Antibody swaps against a TusA-like sulfurtransferase

An arginine on a helix, with an aspartate beside it and a leucine-rich patch nearby, marks this site on a TusA-like sulfurtransferase from Gammaproteobacteria. The binder is an antibody Fv. Every structure and binding effect described here is predicted by computation, not measured.

Target: MIETLTCDAELDARGLNCPLPLLKAKMELNRLASGAVLKVIATDAGSQRDFSTFARLSGHTLLHETAESGTYTYWLRKA

Starting design: VH: EVQLVESGGGLVQPGGSLRLSCAASEFSISLSKMSWVRQAPGKGLEWVSVIYIFGPTEYADSVKGRFTISRDNSKNTLYLQMNSLRAEDTGVYYCARADHGRFRYWGQGTLVTVSS VL: DIQMTQSPSSLSASVGDRVTITCQASQDVRNFLNWYQQKPGKAPKLLIFDASTLQTGVPSRFSASGSGTDFTFTISSLQPEDIATYYCHQDWDPPPTFGQGTRLEIK

In silico complex, binder last:
Amino acid sequence: MIETLTCDAELDARGLNCPLPLLKAKMELNRLASGAVLKVIATDAGSQRDFSTFARLSGHTLLHETAESGTYTYWLRKA
Amino acid sequence: EVQLVESGGGLVQPGGSLRLSCAASEFSISLSKMSWVRQAPGKGLEWVSVIYIFGPTEYADSVKGRFTISRDNSKNTLYLQMNSLRAEDTGVYYCARADHGRFRYWGQGTLVTVSS
Amino acid sequence: DIQMTQSPSSLSASVGDRVTITCQASQDVRNFLNWYQQKPGKAPKLLIFDASTLQTGVPSRFSASGSGTDFTFTISSLQPEDIATYYCHQDWDPPPTFGQGTRLEIK
């Protein structure tokens, strides 16, 4: 059984601090077609708030998020 | 070091307008989540407004429709345009940079007094 | 809106005392709860974020814990320079909201 969503692109933002994970995610989403899914991997715990807020304000959909051992992963569908 | 310097406070009559400025140094305001937080004399802190990195803005219900947050990235300056001022808007207005949602850096504040 | 209620509203304590302040959120804020110190005439200063993480440069006598709706802030051994008003602040659900503040004085 596959426990993670599939994605069309992946952004590795581990080791990056605010605002870089969010900025890079926005840049990657701008390159994707509507309906495409971006997977973002981060280690900044505050990114949880940032990506929740970004999805709400942008119209993109936060499909799923996980938090495990200091690693935070987000699946965002381009609006 | 990060610095935030507010200006533009003063005494104004009810119904009047003021524009507050917040000059930022040692970081780019265009890459930051910036907020205004106010404090009435002898009272607690109240969030007023935010401008997000990508441009969306939000406001406390008490100021929505009367206040406008904006920034000029070329001047690295945040603004708060306050219209239709009321006595309850009296207080010290702080410019703050939010790291995620916590206010890590604050200016010294600028006093706004709305009084007849 | 999530209401933040601090207890007590004010307190007096002696140098060396252990001081505890509590903060209760009206709804779950996970660990997105911050603590600020404000001295008279000054801007607030961030002491603790994400419920328990000490901001760089803040003395280790300050600590905090909690999650969800119930949070505590502790000064393990009160110092004269700790006279201030302390605020909790949630940044999970907009609008961000602060507790009403706890004014701490030395006996």

Numbering runs sequentially along each chain. Antibody residues are labelled heavy-chain or light-chain, and all others, such as that arginine, Arg49, are the target's. Each mutant is built on and compared with the reference, the best design so far.

Q: What does heavy-chain Y52W+F54W with light-chain D91N do? Heavy-chain Tyr52 rests on Thr53 and Leu57, heavy-chain Phe54 on Leu22, Leu23, Lys26 and Phe54, and the light-chain Asp91 backbone hydrogen-bonds to Arg49.

A: It is predicted to diminish binding sharply. No reliable pose emerges. Two tryptophans may crowd the patch, though no swap can be blamed alone.

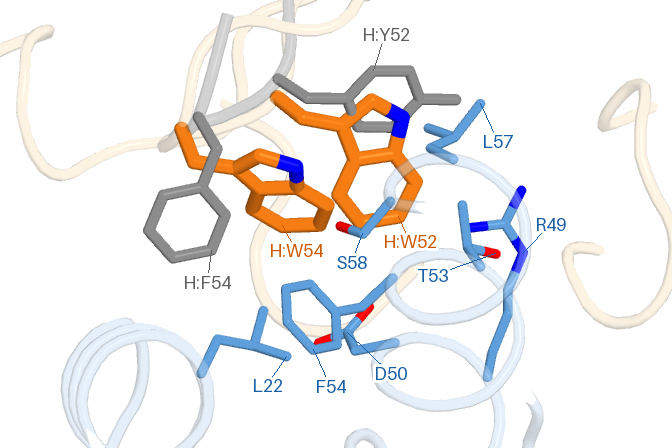
Heavy-chain Y52W+F54W near Leu22, Thr53, Phe54 and Leu57, with old side chains gray, new ones orange and target residues blue. Throughout, dashed lines are the polar contacts of just the one model drawn; the text counts only contacts that most of the models share.

Q: What about heavy-chain I53Q with light-chain F32Y+D91L? Heavy-chain Ile53 touches Pro19, light-chain Phe32 lies against Gln48 and Arg49, and light-chain Asp91 makes its backbone bond.

A: Predicted binding drops steeply, and the docking is uncertain. Removing an acid near Arg49 may hurt, as may putting a polar amide against Pro19.

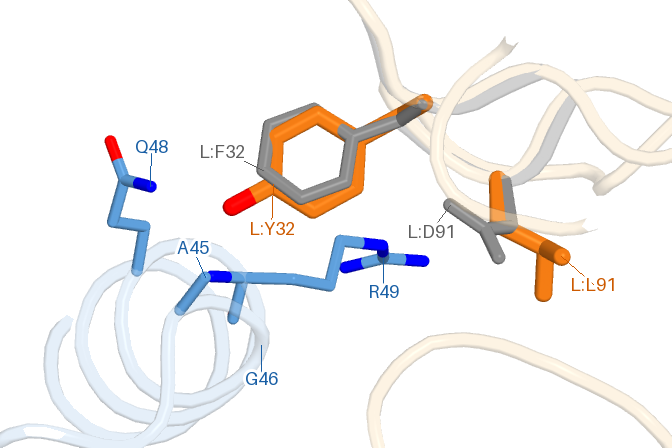
Light-chain F32Y+D91L laid onto the reference pose, near Gln48 and Arg49.

Q: How does heavy-chain E58D+H100S fare? Heavy-chain Glu58 salt-bridges Arg56 and touches Leu57. Heavy-chain His100 contacts Cys18 and hydrogen-bonds to Asp44, Asp50 and the Gly46 backbone.

A: The pair is predicted to diminish binding. The model settles on no pose, perhaps because two polar anchors are shortened together.

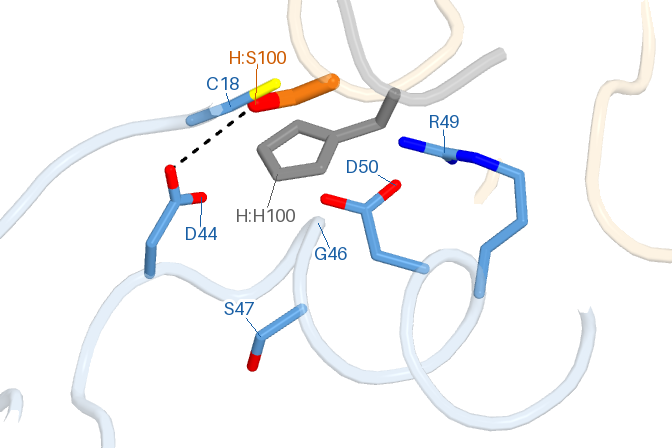
Heavy-chain H100S near Cys18, Asp44, Gly46 and Asp50.

Q: What follows from heavy-chain I53T+P56N, whose original residues touch Pro19 and Leu57 respectively?

A: Binding is expected to diminish, with no dependable pose. Both swaps bring small polar groups to nonpolar partners, plausibly weakening the packing.

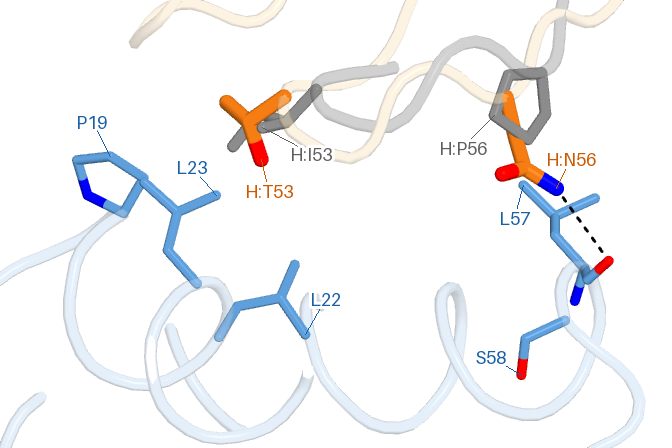
Heavy-chain I53T+P56N near Pro19 and Leu57.

Q: What if heavy-chain Y52W joins light-chain D50I+D91N? The tyrosine covers Thr53 and Leu57, light-chain Asp50 has no steady partner, and light-chain Asp91 bonds to Arg49 through its backbone.

A: This is predicted to diminish binding greatly. The pose is unresolved; added bulk and the loss of two negative charges are both possible causes.

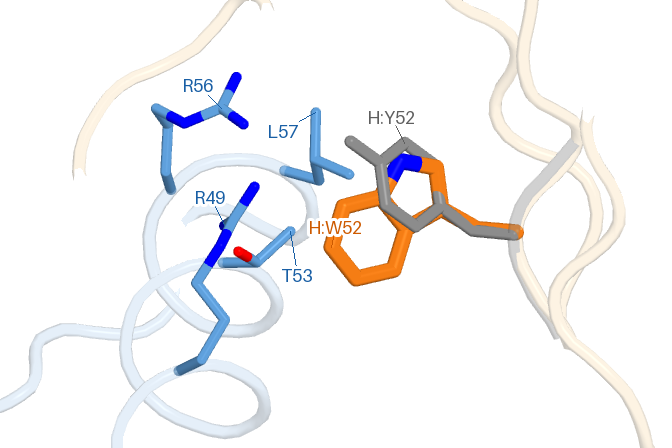
Heavy-chain Y52W laid onto the reference pose, near Thr53, Arg56 and Leu57.

Q: What does heavy-chain F54Y do alone, adding a hydroxyl to the ring that meets Leu22, Leu23, Lys26 and Phe54?

A: It is predicted to diminish binding, leaving no trustworthy pose. This largely nonpolar pocket probably offers the hydroxyl little room or no partner.

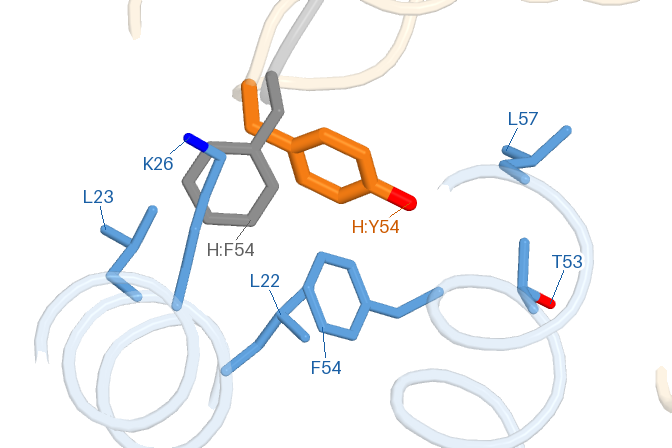
Heavy-chain F54Y near Leu22, Leu23, Lys26 and Phe54.

Q: And heavy-chain K33E+F54D with light-chain R30N? Heavy-chain Lys33 sits near the like-charged Arg49, heavy-chain Phe54 fills the leucine pocket, and light-chain Arg30 grazes Gln48 and Glu65.

A: The model predicts a large loss and cannot place the antibody reliably. Burying an acid among leucines probably outweighs any relief of repulsion.

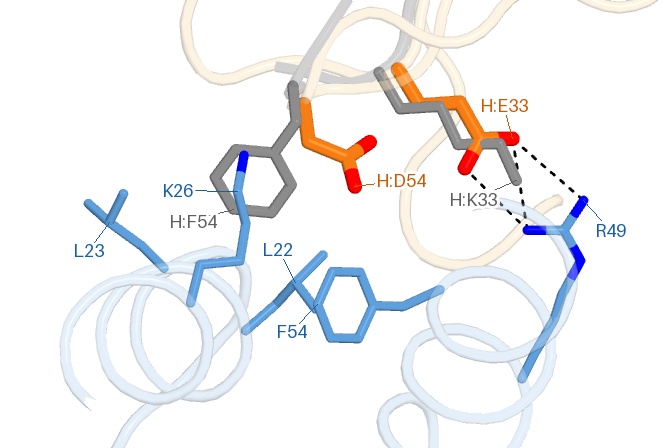
Heavy-chain K33E+F54D near Leu22, Leu23, Arg49 and Phe54.

Q: What happens with heavy-chain Y52L, replacing the ring over Thr53 and Leu57?

A: This single swap is predicted to diminish binding sharply. No convincing pose remains, suggesting that hydrophobicity alone cannot replace tyrosine's flat ring and hydroxyl.

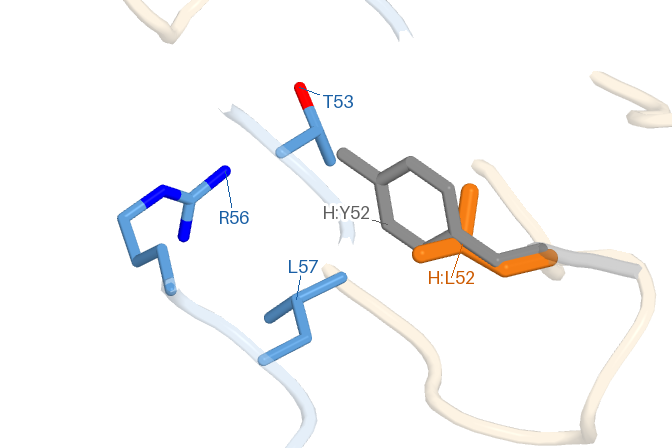
Heavy-chain Y52L laid onto the reference pose, near Thr53, Arg56 and Leu57.

Q: How about heavy-chain P56E+E58D with light-chain P94A? Heavy-chain Pro56 and Glu58 touch Leu57, the latter also salt-bridging Arg56, which light-chain Pro94 brushes.

A: The trio is predicted to boost binding and becomes the reference. Heavy-chain Glu56 keeps the Leu57 contact, heavy-chain Asp58 has no steady partner, and light-chain Ala94 still brushes Arg56. These contacts do not explain the gain.

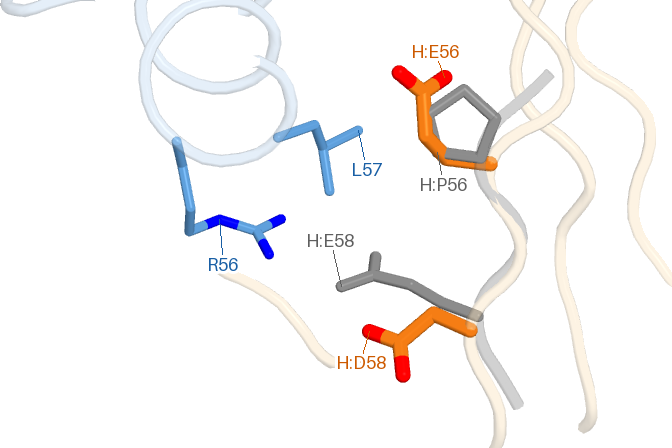
Heavy-chain P56E+E58D near Arg56 and Leu57.

Q: What comes of heavy-chain L31I+Y52I with light-chain R30Q? Heavy-chain Leu31 grazes Pro19, heavy-chain Tyr52 covers Thr53 and Leu57, and light-chain Arg30 here hydrogen-bonds to Gln48.

A: Predicted binding diminishes. Heavy-chain Ile31 still grazes Pro19, heavy-chain Ile52 trades Thr53 for Phe54, and light-chain Gln30 loses the hydrogen bond. Heavy-chain Ile53 gains Leu22 and Leu23 and heavy-chain Asp58 bridges to Arg56, apparently without making up the losses.

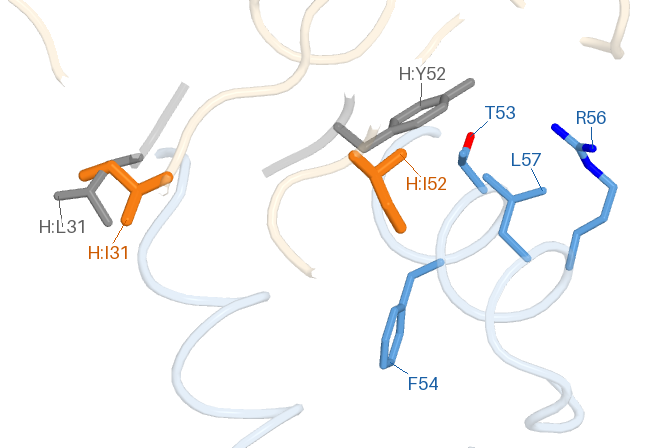
Heavy-chain L31I+Y52I near Thr53, Phe54 and Leu57.

Q: What does heavy-chain R102Y do, where the arginine has no steady target contact?

A: It is predicted to boost binding and is carried forward. The tyrosine packs against Arg49, as does heavy-chain His100, and light-chain Asp50 gains a salt bridge to it. Heavy-chain Lys33 no longer sits close to Arg49, and the light-chain Asp91 backbone bond goes. Exchanging a positive charge for a ring likely gives Arg49 a more welcoming pocket.

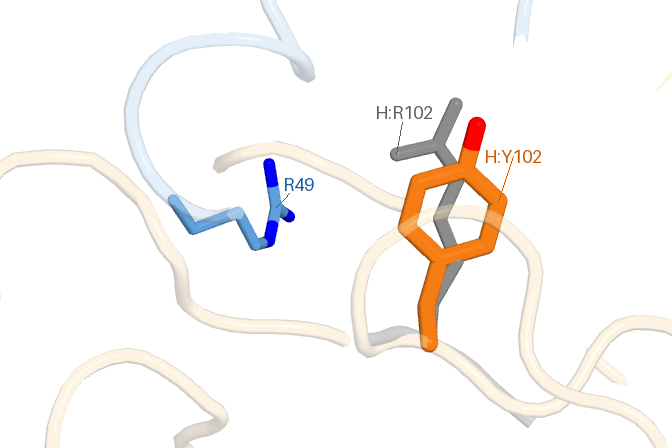
Heavy-chain R102Y beside Arg49.

Q: What of heavy-chain K33Y with light-chain N31I, at positions that currently touch nothing steadily?

A: A boost in binding is predicted, making this the reference. Heavy-chain Tyr33 packs against and hydrogen-bonds to Asp50, while light-chain Ile31 makes no steady contact. Heavy-chain Tyr52 and Asp58 engage Arg56, and light-chain Arg30 bonds to Gln48. The new tyrosine is the likelier contributor, though it is not tested alone.

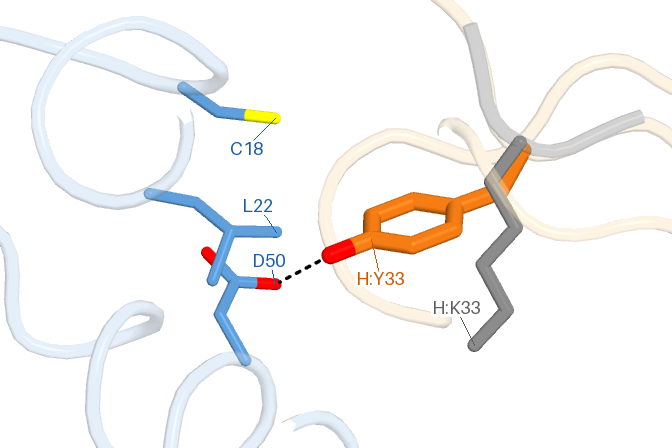
Heavy-chain K33Y near Cys18, Leu22 and Asp50.

Q: What is the effect of heavy-chain D99K, a charge reversal at a residue without a steady target partner?

A: Predicted binding is essentially unchanged, and the reference stays. The lysine also finds no partner, so its charge probably matters little.

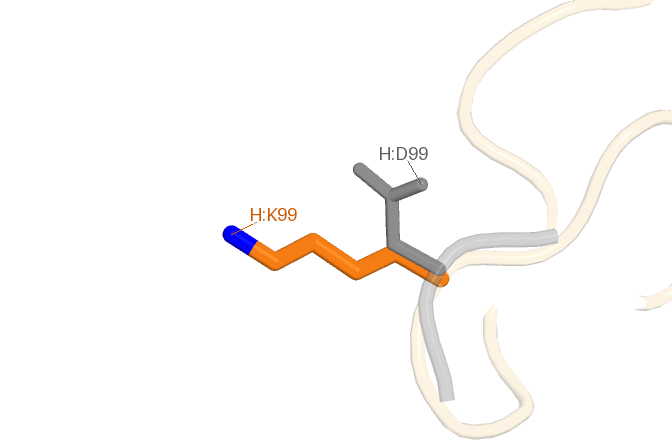
Heavy-chain D99K, with no target residue close enough to draw.

Q: How does heavy-chain Y52T+D58G with light-chain F32H turn out? Heavy-chain Tyr52 covers Thr53 and Leu57 and hydrogen-bonds to Arg56, heavy-chain Asp58 salt-bridges Arg56, and light-chain Phe32 meets Gln48.

A: It is predicted to diminish binding severely, with no credible pose. Removing both partners of Arg56 while changing two packing rings is probably too much.

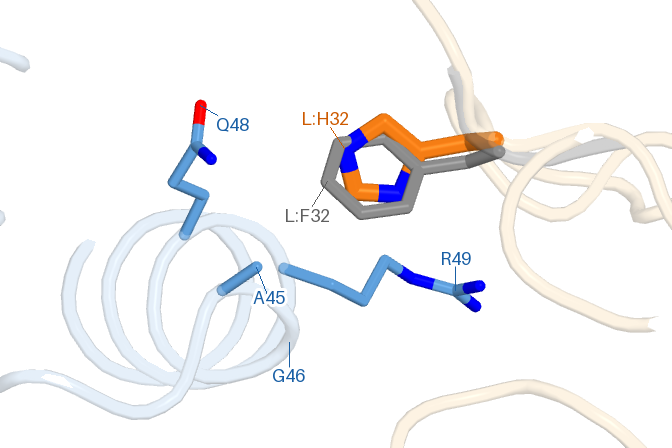
Light-chain F32H laid onto the reference pose, near Gln48 and Arg49.

Q: What about heavy-chain I53V+H100S? The isoleucine skims Pro19, Leu22 and Leu23, while the histidine touches Cys18 and bonds to Asp44, Gly46 and Asp50.

A: Binding is expected to diminish sharply. The valine packs on Pro19 and Leu23, and heavy-chain Tyr33 reaches Pro19, but the serine makes only a backbone hydrogen bond to Arg49, and heavy-chain Tyr52 loses its Arg56 bond. The missing polar network is a likely cause.

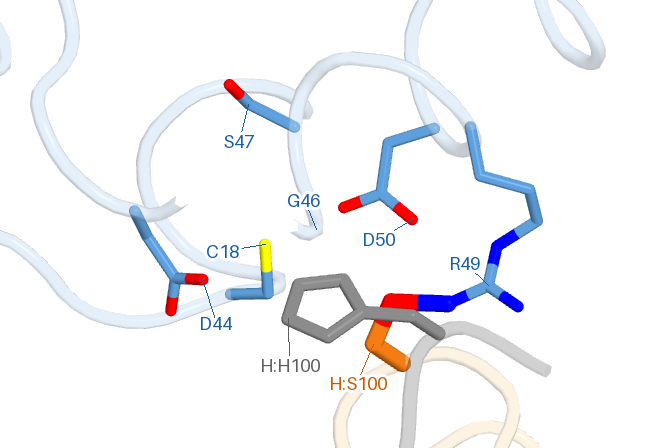
Heavy-chain H100S near Asp44, Gly46, Arg49 and Asp50.

Q: What does heavy-chain H100S+F103L with light-chain P96W do? The histidine holds that same network, while heavy-chain Phe103 and light-chain Pro96 have no steady target contacts.

A: The combination is predicted to boost binding and is kept. This time the serine packs on Cys18 and Arg49 and hydrogen-bonds to Arg49, Asp50 and the Gly46 backbone. Heavy-chain Ile53 gains Leu22 and Leu23 and light-chain Phe32 gains Gly46, though heavy-chain Tyr33 loses its Asp50 packing and heavy-chain Tyr52 its Arg56 bond. The other two swaps make no steady target contact but may reshape the loops to seat the serine, which would explain its differing outcomes.

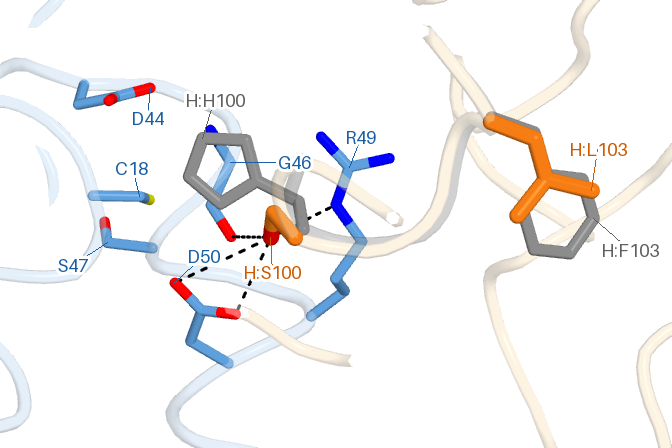
Heavy-chain H100S+F103L near Cys18, Gly46, Arg49 and Asp50.

That mutant is the best overall, with a confidently modelled interface and predicted binding far above the start. It carries heavy-chain K33Y+P56E+E58D+H100S+R102Y+F103L and light-chain N31I+P94A+P96W.

Final design: VH: EVQLVESGGGLVQPGGSLRLSCAASEFSISLSYMSWVRQAPGKGLEWVSVIYIFGETDYADSVKGRFTISRDNSKNTLYLQMNSLRAEDTGVYYCARADSGYLRYWGQGTLVTVSS VL: DIQMTQSPSSLSASVGDRVTITCQASQDVRIFLNWYQQKPGKAPKLLIFDASTLQTGVPSRFSASGSGTDFTFTISSLQPEDIATYYCHQDWDAPWTFGQGTRLEIK

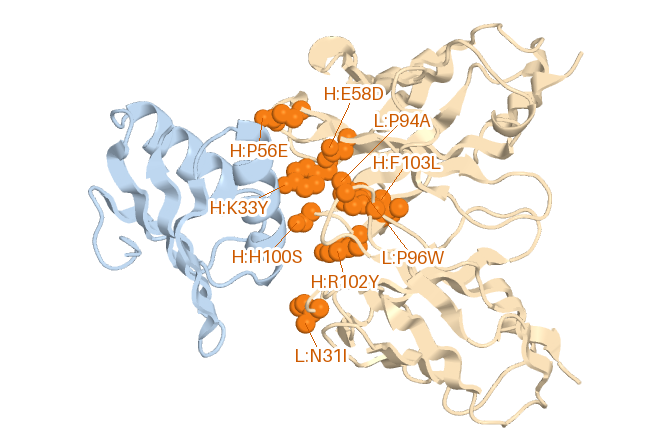
The final complex, target pale blue and antibody pale orange, with side chains that differ from the start as orange spheres.

The predictions favor surrounding Arg49 with rings and acids: heavy-chain Tyr102 and light-chain Phe32 and Trp92 for packing, and light-chain Asp50 and Asp91 for salt bridges. The target's Asp50 suits hydrogen-bond donors at heavy-chain 33 and 100, with serine at 100 favored only alongside heavy-chain F103L and light-chain P96W. Arg56 pairs with an acid at heavy-chain 58, and Gln48 and Glu65 with light-chain Arg30.

On the nonpolar side, they favor heavy-chain Ile53 and Phe54 against Leu22 and Leu23, and heavy-chain Tyr52 over Thr53 and Leu57. They argue against polar groups at heavy-chain 54, bulkier or nonaromatic replacements at heavy-chain 52, and positive charge crowding Arg49.